Student: The target is an AMP-binding enzyme C-terminal domain-containing protein from Physalacriaceae, possibly a single domain of it: MNTFDPDRAKLSEEVETIIYTHPGQYVREVVVAGVSAGTSRNRHEKLLRAWIVLSKAGEKAGDPAVVDALRRWTERNLVKSKWLHGGIEVVGEFPESSNGKTLRRVLVDDYERRVGVFLKGKL

The starting binder is a nanobody: EVQLVESGGGLVQTGGSLRLSCTASGSLSSLSNVGWYRQVPGTQYELVAGIFDNGIKVYEDSVKGRFTISRDNAKNTLYLQMNSLKPEDTGMYYCAGLIRGTSDASWGQGTQVTVSS

Predicted complex (target, then binder):
Amino acid sequence: MNTFDPDRAKLSEEVETIIYTHPGQYVREVVVAGVSAGTSRNRHEKLLRAWIVLSKAGEKAGDPAVVDALRRWTERNLVKSKWLHGGIEVVGEFPESSNGKTLRRVLVDDYERRVGVFLKGKL
Amino acid sequence: EVQLVESGGGLVQTGGSLRLSCTASGSLSSLSNVGWYRQVPGTQYELVAGIFDNGIKVYEDSVKGRFTISRDNAKNTLYLQMNSLKPEDTGMYYCAGLIRGTSDASWGQGTQVTVSS
């Protein structure tokens, strides 16, 4: 969340909390943010996407199993408008500022850049 | 590292159909975004069809309604069904995907599609 918006901040926090509290305890850290839909800008809406750093339990369970479990968990515990239609990505660590703050915009920009190279065939 | 192997290319007449397959040696789930690209010699690769890691599919405008991308995770295989083929669809078709968490790609070797008049 690069801009102050209390309603957007509360939405991200709500979804982050649901992910973090999955009974399997798969998640050490989580960030939820909106991303572009990954096609043309004519959709105009953002999709919620999660980035997670796995706990030791999550590492043991494996990325595909954790991602699927967290998707089902969020769909059970959140209304459809708050579902992670933008997907869930496992990362090794979050980017941080010099004072230790997680740089959410870097996660969003990196994702959108990867989408761009994929769409343009510049792999 | 996952290896991708394409099959199903060949020579077909205008209006015909082909189904391309792309089988991953490891797990297809080790790739995030996966898709089919084509190249006419002397040109850049163009994305023909893709599936993002969130399941959303994308198609080049010229193939919409004629081509269908799909994946079968149990078989570790990505498909491209190509119907109503035209001579301008001629080219080398590659299966490719981004390695999860990176902008680096894994590419197949390609399969030739030739559409005759």

Where do they meet?

Tutor: Mainly along the target's C-terminal helix and tail, where binder Tyr37, Leu47, Phe52, Leu98 and Trp107 cover target Phe118, Leu119 and Leu123. Binder Asp53 forms a salt bridge with target Arg49. Numbering is sequential along each chain, not by an antibody scheme. Every structure and binding effect here is computed, not measured.

Student: How does Ser103Gln fare? This CDR3 serine hydrogen-bonds to target Arg113.

Tutor: The calculation strongly disfavors it, and no reliable pose emerges. Glutamine may be too long for the spot, though no contacts are available to confirm that.

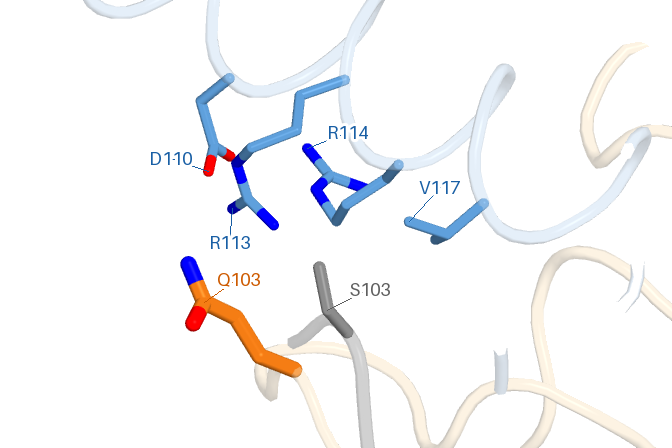
Ser103Gln overlaid on the earlier pose near target Arg113 and Arg114, with the old side chain gray, the new one orange and target residues blue. In every panel, a dashed line is a polar contact in that particular model; the text counts only contacts that most of the models share.

Student: What about Asn33Trp, where CDR1 rests against target Phe118?

Tutor: It is heavily disfavored. The binder cannot be placed with confidence, perhaps because the bulky indole takes space that Phe118 needs.

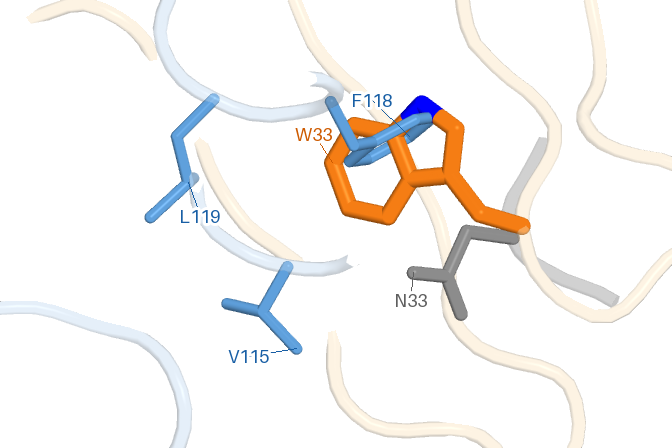
Asn33Trp superimposed on the earlier pose, with target Val115, Phe118 and Leu119.

Student: Val58 in CDR2 only grazes target Thr39 and Leu119. What does Val58Ser do?

Tutor: It is disfavored by a wide margin and leaves the pose uncertain. Valine's branched, nonpolar shape may support the binder's own strand.

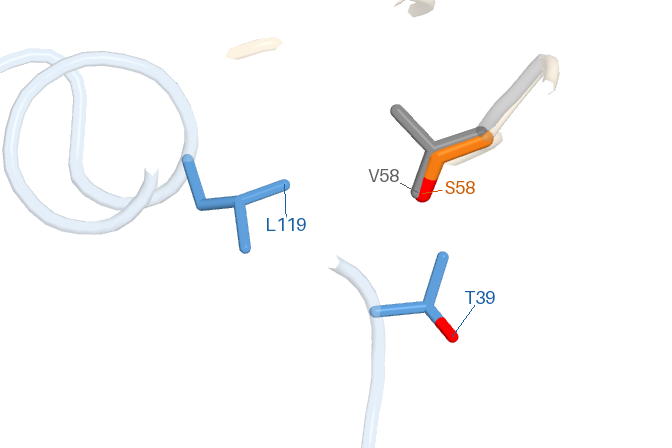
Val58Ser laid over the earlier pose, beside target Thr39 and Leu119.

Student: And Ala105Ser? That CDR3 alanine lies against target Leu123.

Tutor: The calculation sharply disfavors it and finds no convincing complex. A hydroxyl probably pays for shedding water beside a greasy leucine.

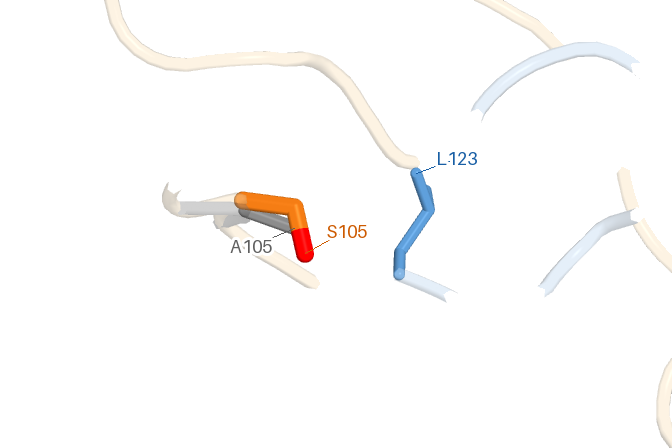
Ala105Ser placed on the earlier pose, next to target Leu123.

Student: Gly101, also in CDR3, brushes target Glu89 and Arg114. How does Gly101Phe do?

Tutor: Strongly disfavored, with no dependable pose. The loop may need glycine's backbone freedom, or lack room for a ring.

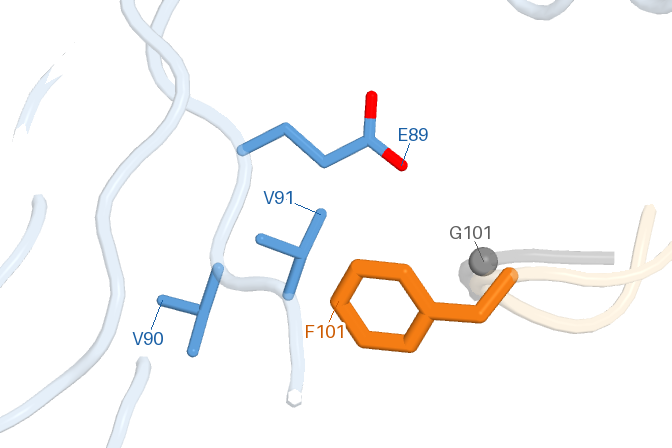
Gly101Phe overlaid on the earlier pose, with target Glu89, Val90 and Val91.

Student: The next round is Ile51Tyr, at a CDR2 residue in faint contact with target Phe118.

Tutor: That edit is greatly disfavored, and the binder's placement becomes unclear. This position usually faces into a nanobody's body, where tyrosine could disturb the packing beneath CDR2.

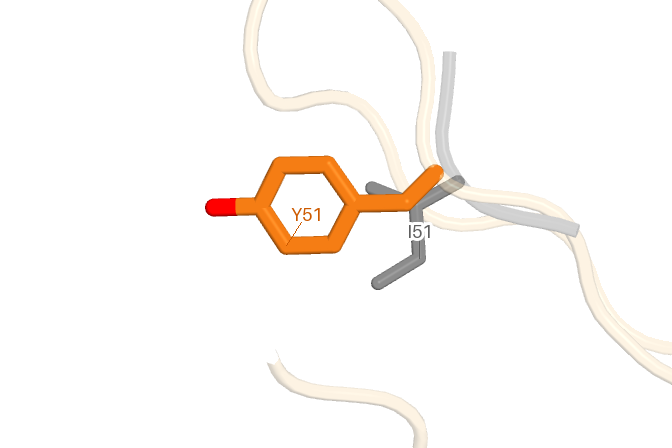
Ile51Tyr, with no target residue near enough to draw.

Student: What of Gly35Asp? This CDR1 glycine just reaches target Phe118.

Tutor: The calculation heavily disfavors it. No trustworthy pose results, plausibly because it pushes both bulk and charge into the nonpolar surface receiving Phe118.

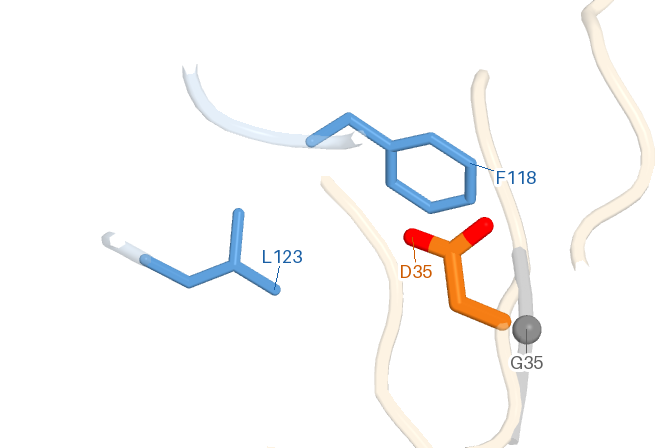
Gly35Asp superimposed on the earlier pose, with target Phe118 and Leu123.

Student: Back at binder Val58, with its light touch on target Thr39 and Leu119, what about Val58Leu?

Tutor: It too is strongly disfavored, without a settled pose. Since serine and leucine both lose, valine's shape seems to matter beyond its hydrophobicity. The starting sequence remains the working design.

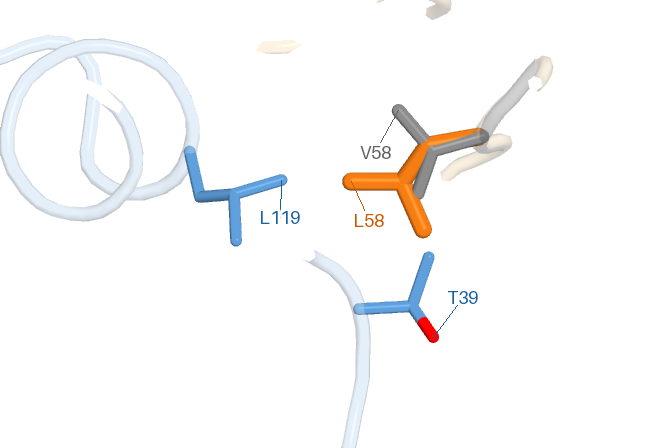
Val58Leu laid over the earlier pose, beside target Thr39 and Leu119.

Student: Ser29 in CDR1 has no consistent target contact. What happens with Ser29Phe?

Tutor: The calculation favors it, and it enters the working design. Phe29 itself makes no steady contact here, but binder Leu31 now meets target Asp63, Pro64 and Val67, while binder Ser103 loses its bond to Arg113. The ring may reshape CDR1, bringing the loop against that helix.

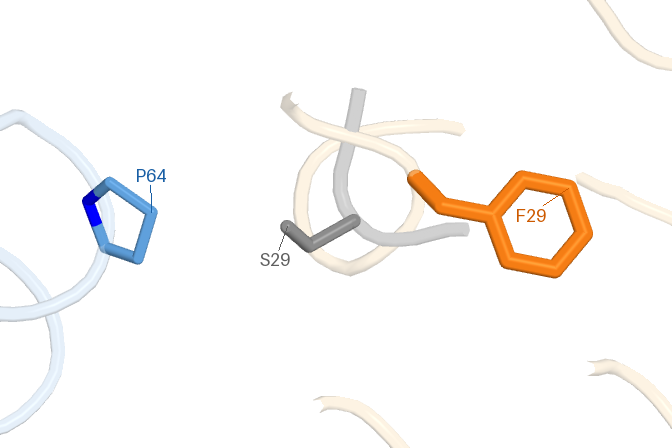
Ser29Phe, with target Pro64.

Student: With Phe29 in place, how does Ala105Leu fare, where alanine touches target Leu123?

Tutor: It is neither favored nor disfavored, so alanine stays. Leu105 touches target Gly121, and binder Tyr45 picks up Leu123. Binder Phe29 meets target Asp63 and Pro64 as Leu31 leaves that helix. Position 105 seems to accept nonpolar bulk more readily than a hydroxyl.

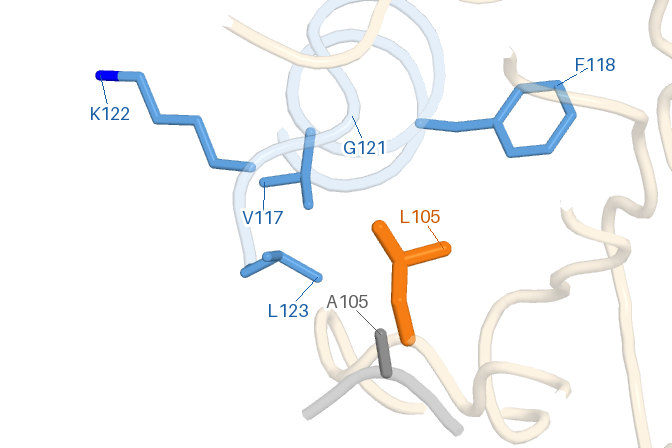
Ala105Leu among target Phe118, Gly121, Lys122 and Leu123.

Student: In the working design, CDR3's Arg100 forms a salt bridge with target Asp63 and leans on Val90. What about Arg100Pro?

Tutor: It is disfavored. Proline holds no lasting target contact, and binder Leu31 loses its packing, although the bond from binder Ser103 to Arg113 returns. The missing charge pair is a likely cost, and proline may also constrain the loop.

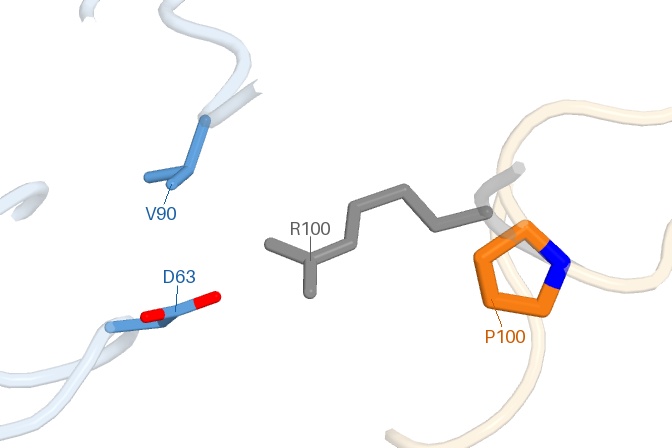
Arg100Pro, with target Asp63 and Val90.

Student: And Ile51Leu, at the binder isoleucine that skims target Phe118?

Tutor: The calculation comes out about even, so isoleucine is kept. Leucine skims Phe118 too. Binder Phe29 replaces Leu31 against target Asp63 and Pro64, the Val67 contact goes, and binder Ser103 regains Arg113. A similarly sized aliphatic residue apparently fits where tyrosine does not.

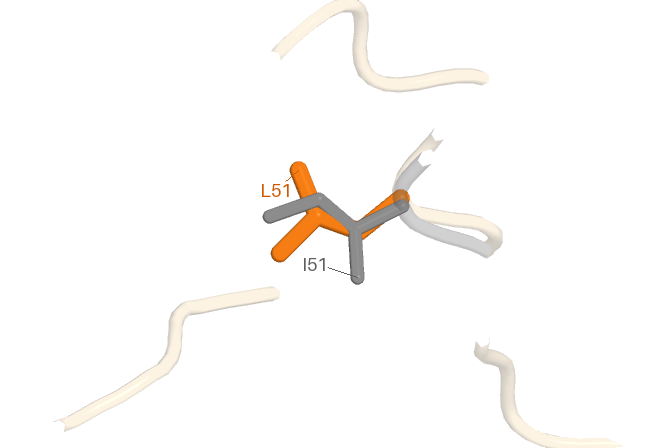
Ile51Leu, with no target residue within drawing range.

Student: What does Asp53Glu do, given the CDR2 aspartate's salt bridge to target Arg49?

Tutor: The calculation disfavors it. The bridge survives, but neighboring binder Asn54 comes off target Gly86. The extra methylene may keep the charges paired at the price of shifting the loop.

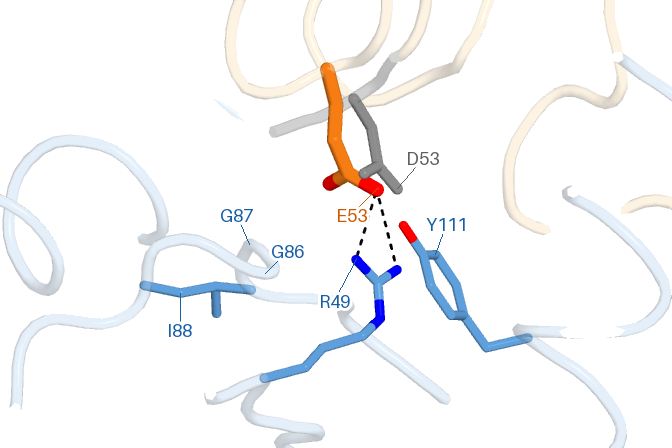
Asp53Glu, with target Arg49, Gly86, Gly87 and Tyr111.

Student: Val34 in CDR1 has only marginal contact with target Phe118. How about Val34Phe?

Tutor: It is strongly disfavored. The contact stays marginal, while binder Leu47 loses Phe118 and binder Leu98 loses target Leu123. The ring probably crowds the nanobody's core and distorts its binding face.

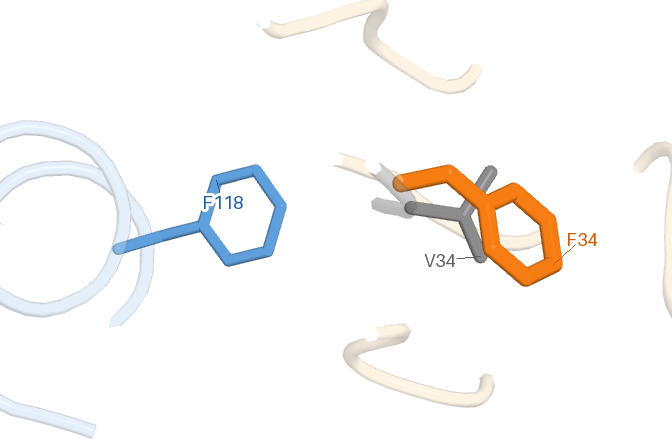
Val34Phe, with target Phe118.

Student: Asn54 in CDR2 hydrogen-bonds to the backbone of target His85 and sits against Gly86. What comes of Asn54Ser?

Tutor: This edit is favored and joins Ser29Phe in the working design. Serine keeps the Gly86 contact without the hydrogen bond. A smaller residue may fit this glycine-rich loop more easily, but the contacts alone do not explain the gain.

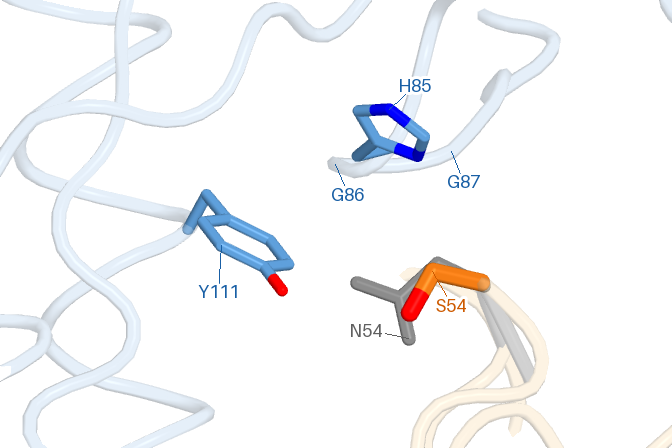
Asn54Ser beside target His85, Gly86, Gly87 and Tyr111.

Student: And Ser54Arg, replacing that serine against target Gly86?

Tutor: The calculation disfavors it heavily and gives no credible pose, so serine stays. Arginine may be too large this close to the target's backbone, and target Arg49 could repel its charge.

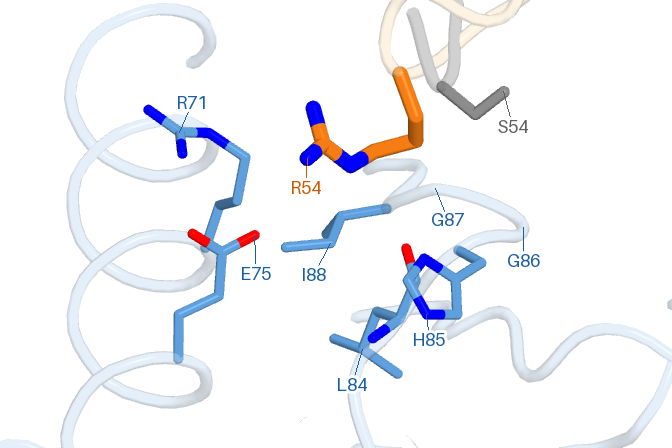
Ser54Arg overlaid on the earlier pose, with target Arg71, Glu75, His85 and Gly86.

Student: Which design comes out best overall?

Tutor: Ser29Phe+Asn54Ser, which is strongly favored over the start and has a confidently predicted interface: EVQLVESGGGLVQTGGSLRLSCTASGSLFSLSNVGWYRQVPGTQYELVAGIFDSGIKVYEDSVKGRFTISRDNAKNTLYLQMNSLKPEDTGMYYCAGLIRGTSDASWGQGTQVTVSS

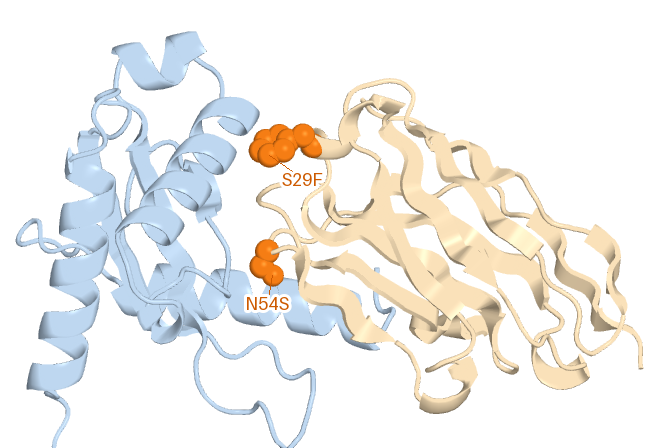
The whole final complex, with the target pale blue, the binder pale orange, and the Ser29Phe+Asn54Ser side chains as orange spheres.

Student: So what does this target want from a binder?

Tutor: The predictions favor a largely hydrophobic cradle for target Phe118, Leu119 and Leu123. Binder Tyr37, Leu47, Phe52, Leu98 and Trp107 supply it, with Tyr37 also hydrogen-bonding to the Phe118 backbone, though their importance is inferred from contacts, since no round edits them. Around them, the predictions favor compact Asn33 and Gly35, and a nonpolar residue at 105.

At the edges, they favor aspartate over glutamate at binder 53, facing target Arg49, a small serine at 54 against target Gly86, and phenylalanine at 29, which in the final complex rests on target Asp63 and Pro64. Arginine is preferred to proline at 100, although its salt bridge is not among the final contacts.

They disfavor large rings at binder 33, 34, 51 and 101, aspartate at 35, arginine at 54, glutamine at 103, and either serine or leucine at 58. Several of those positions hardly touch the target, so a light contact is no sign that a residue is free to change.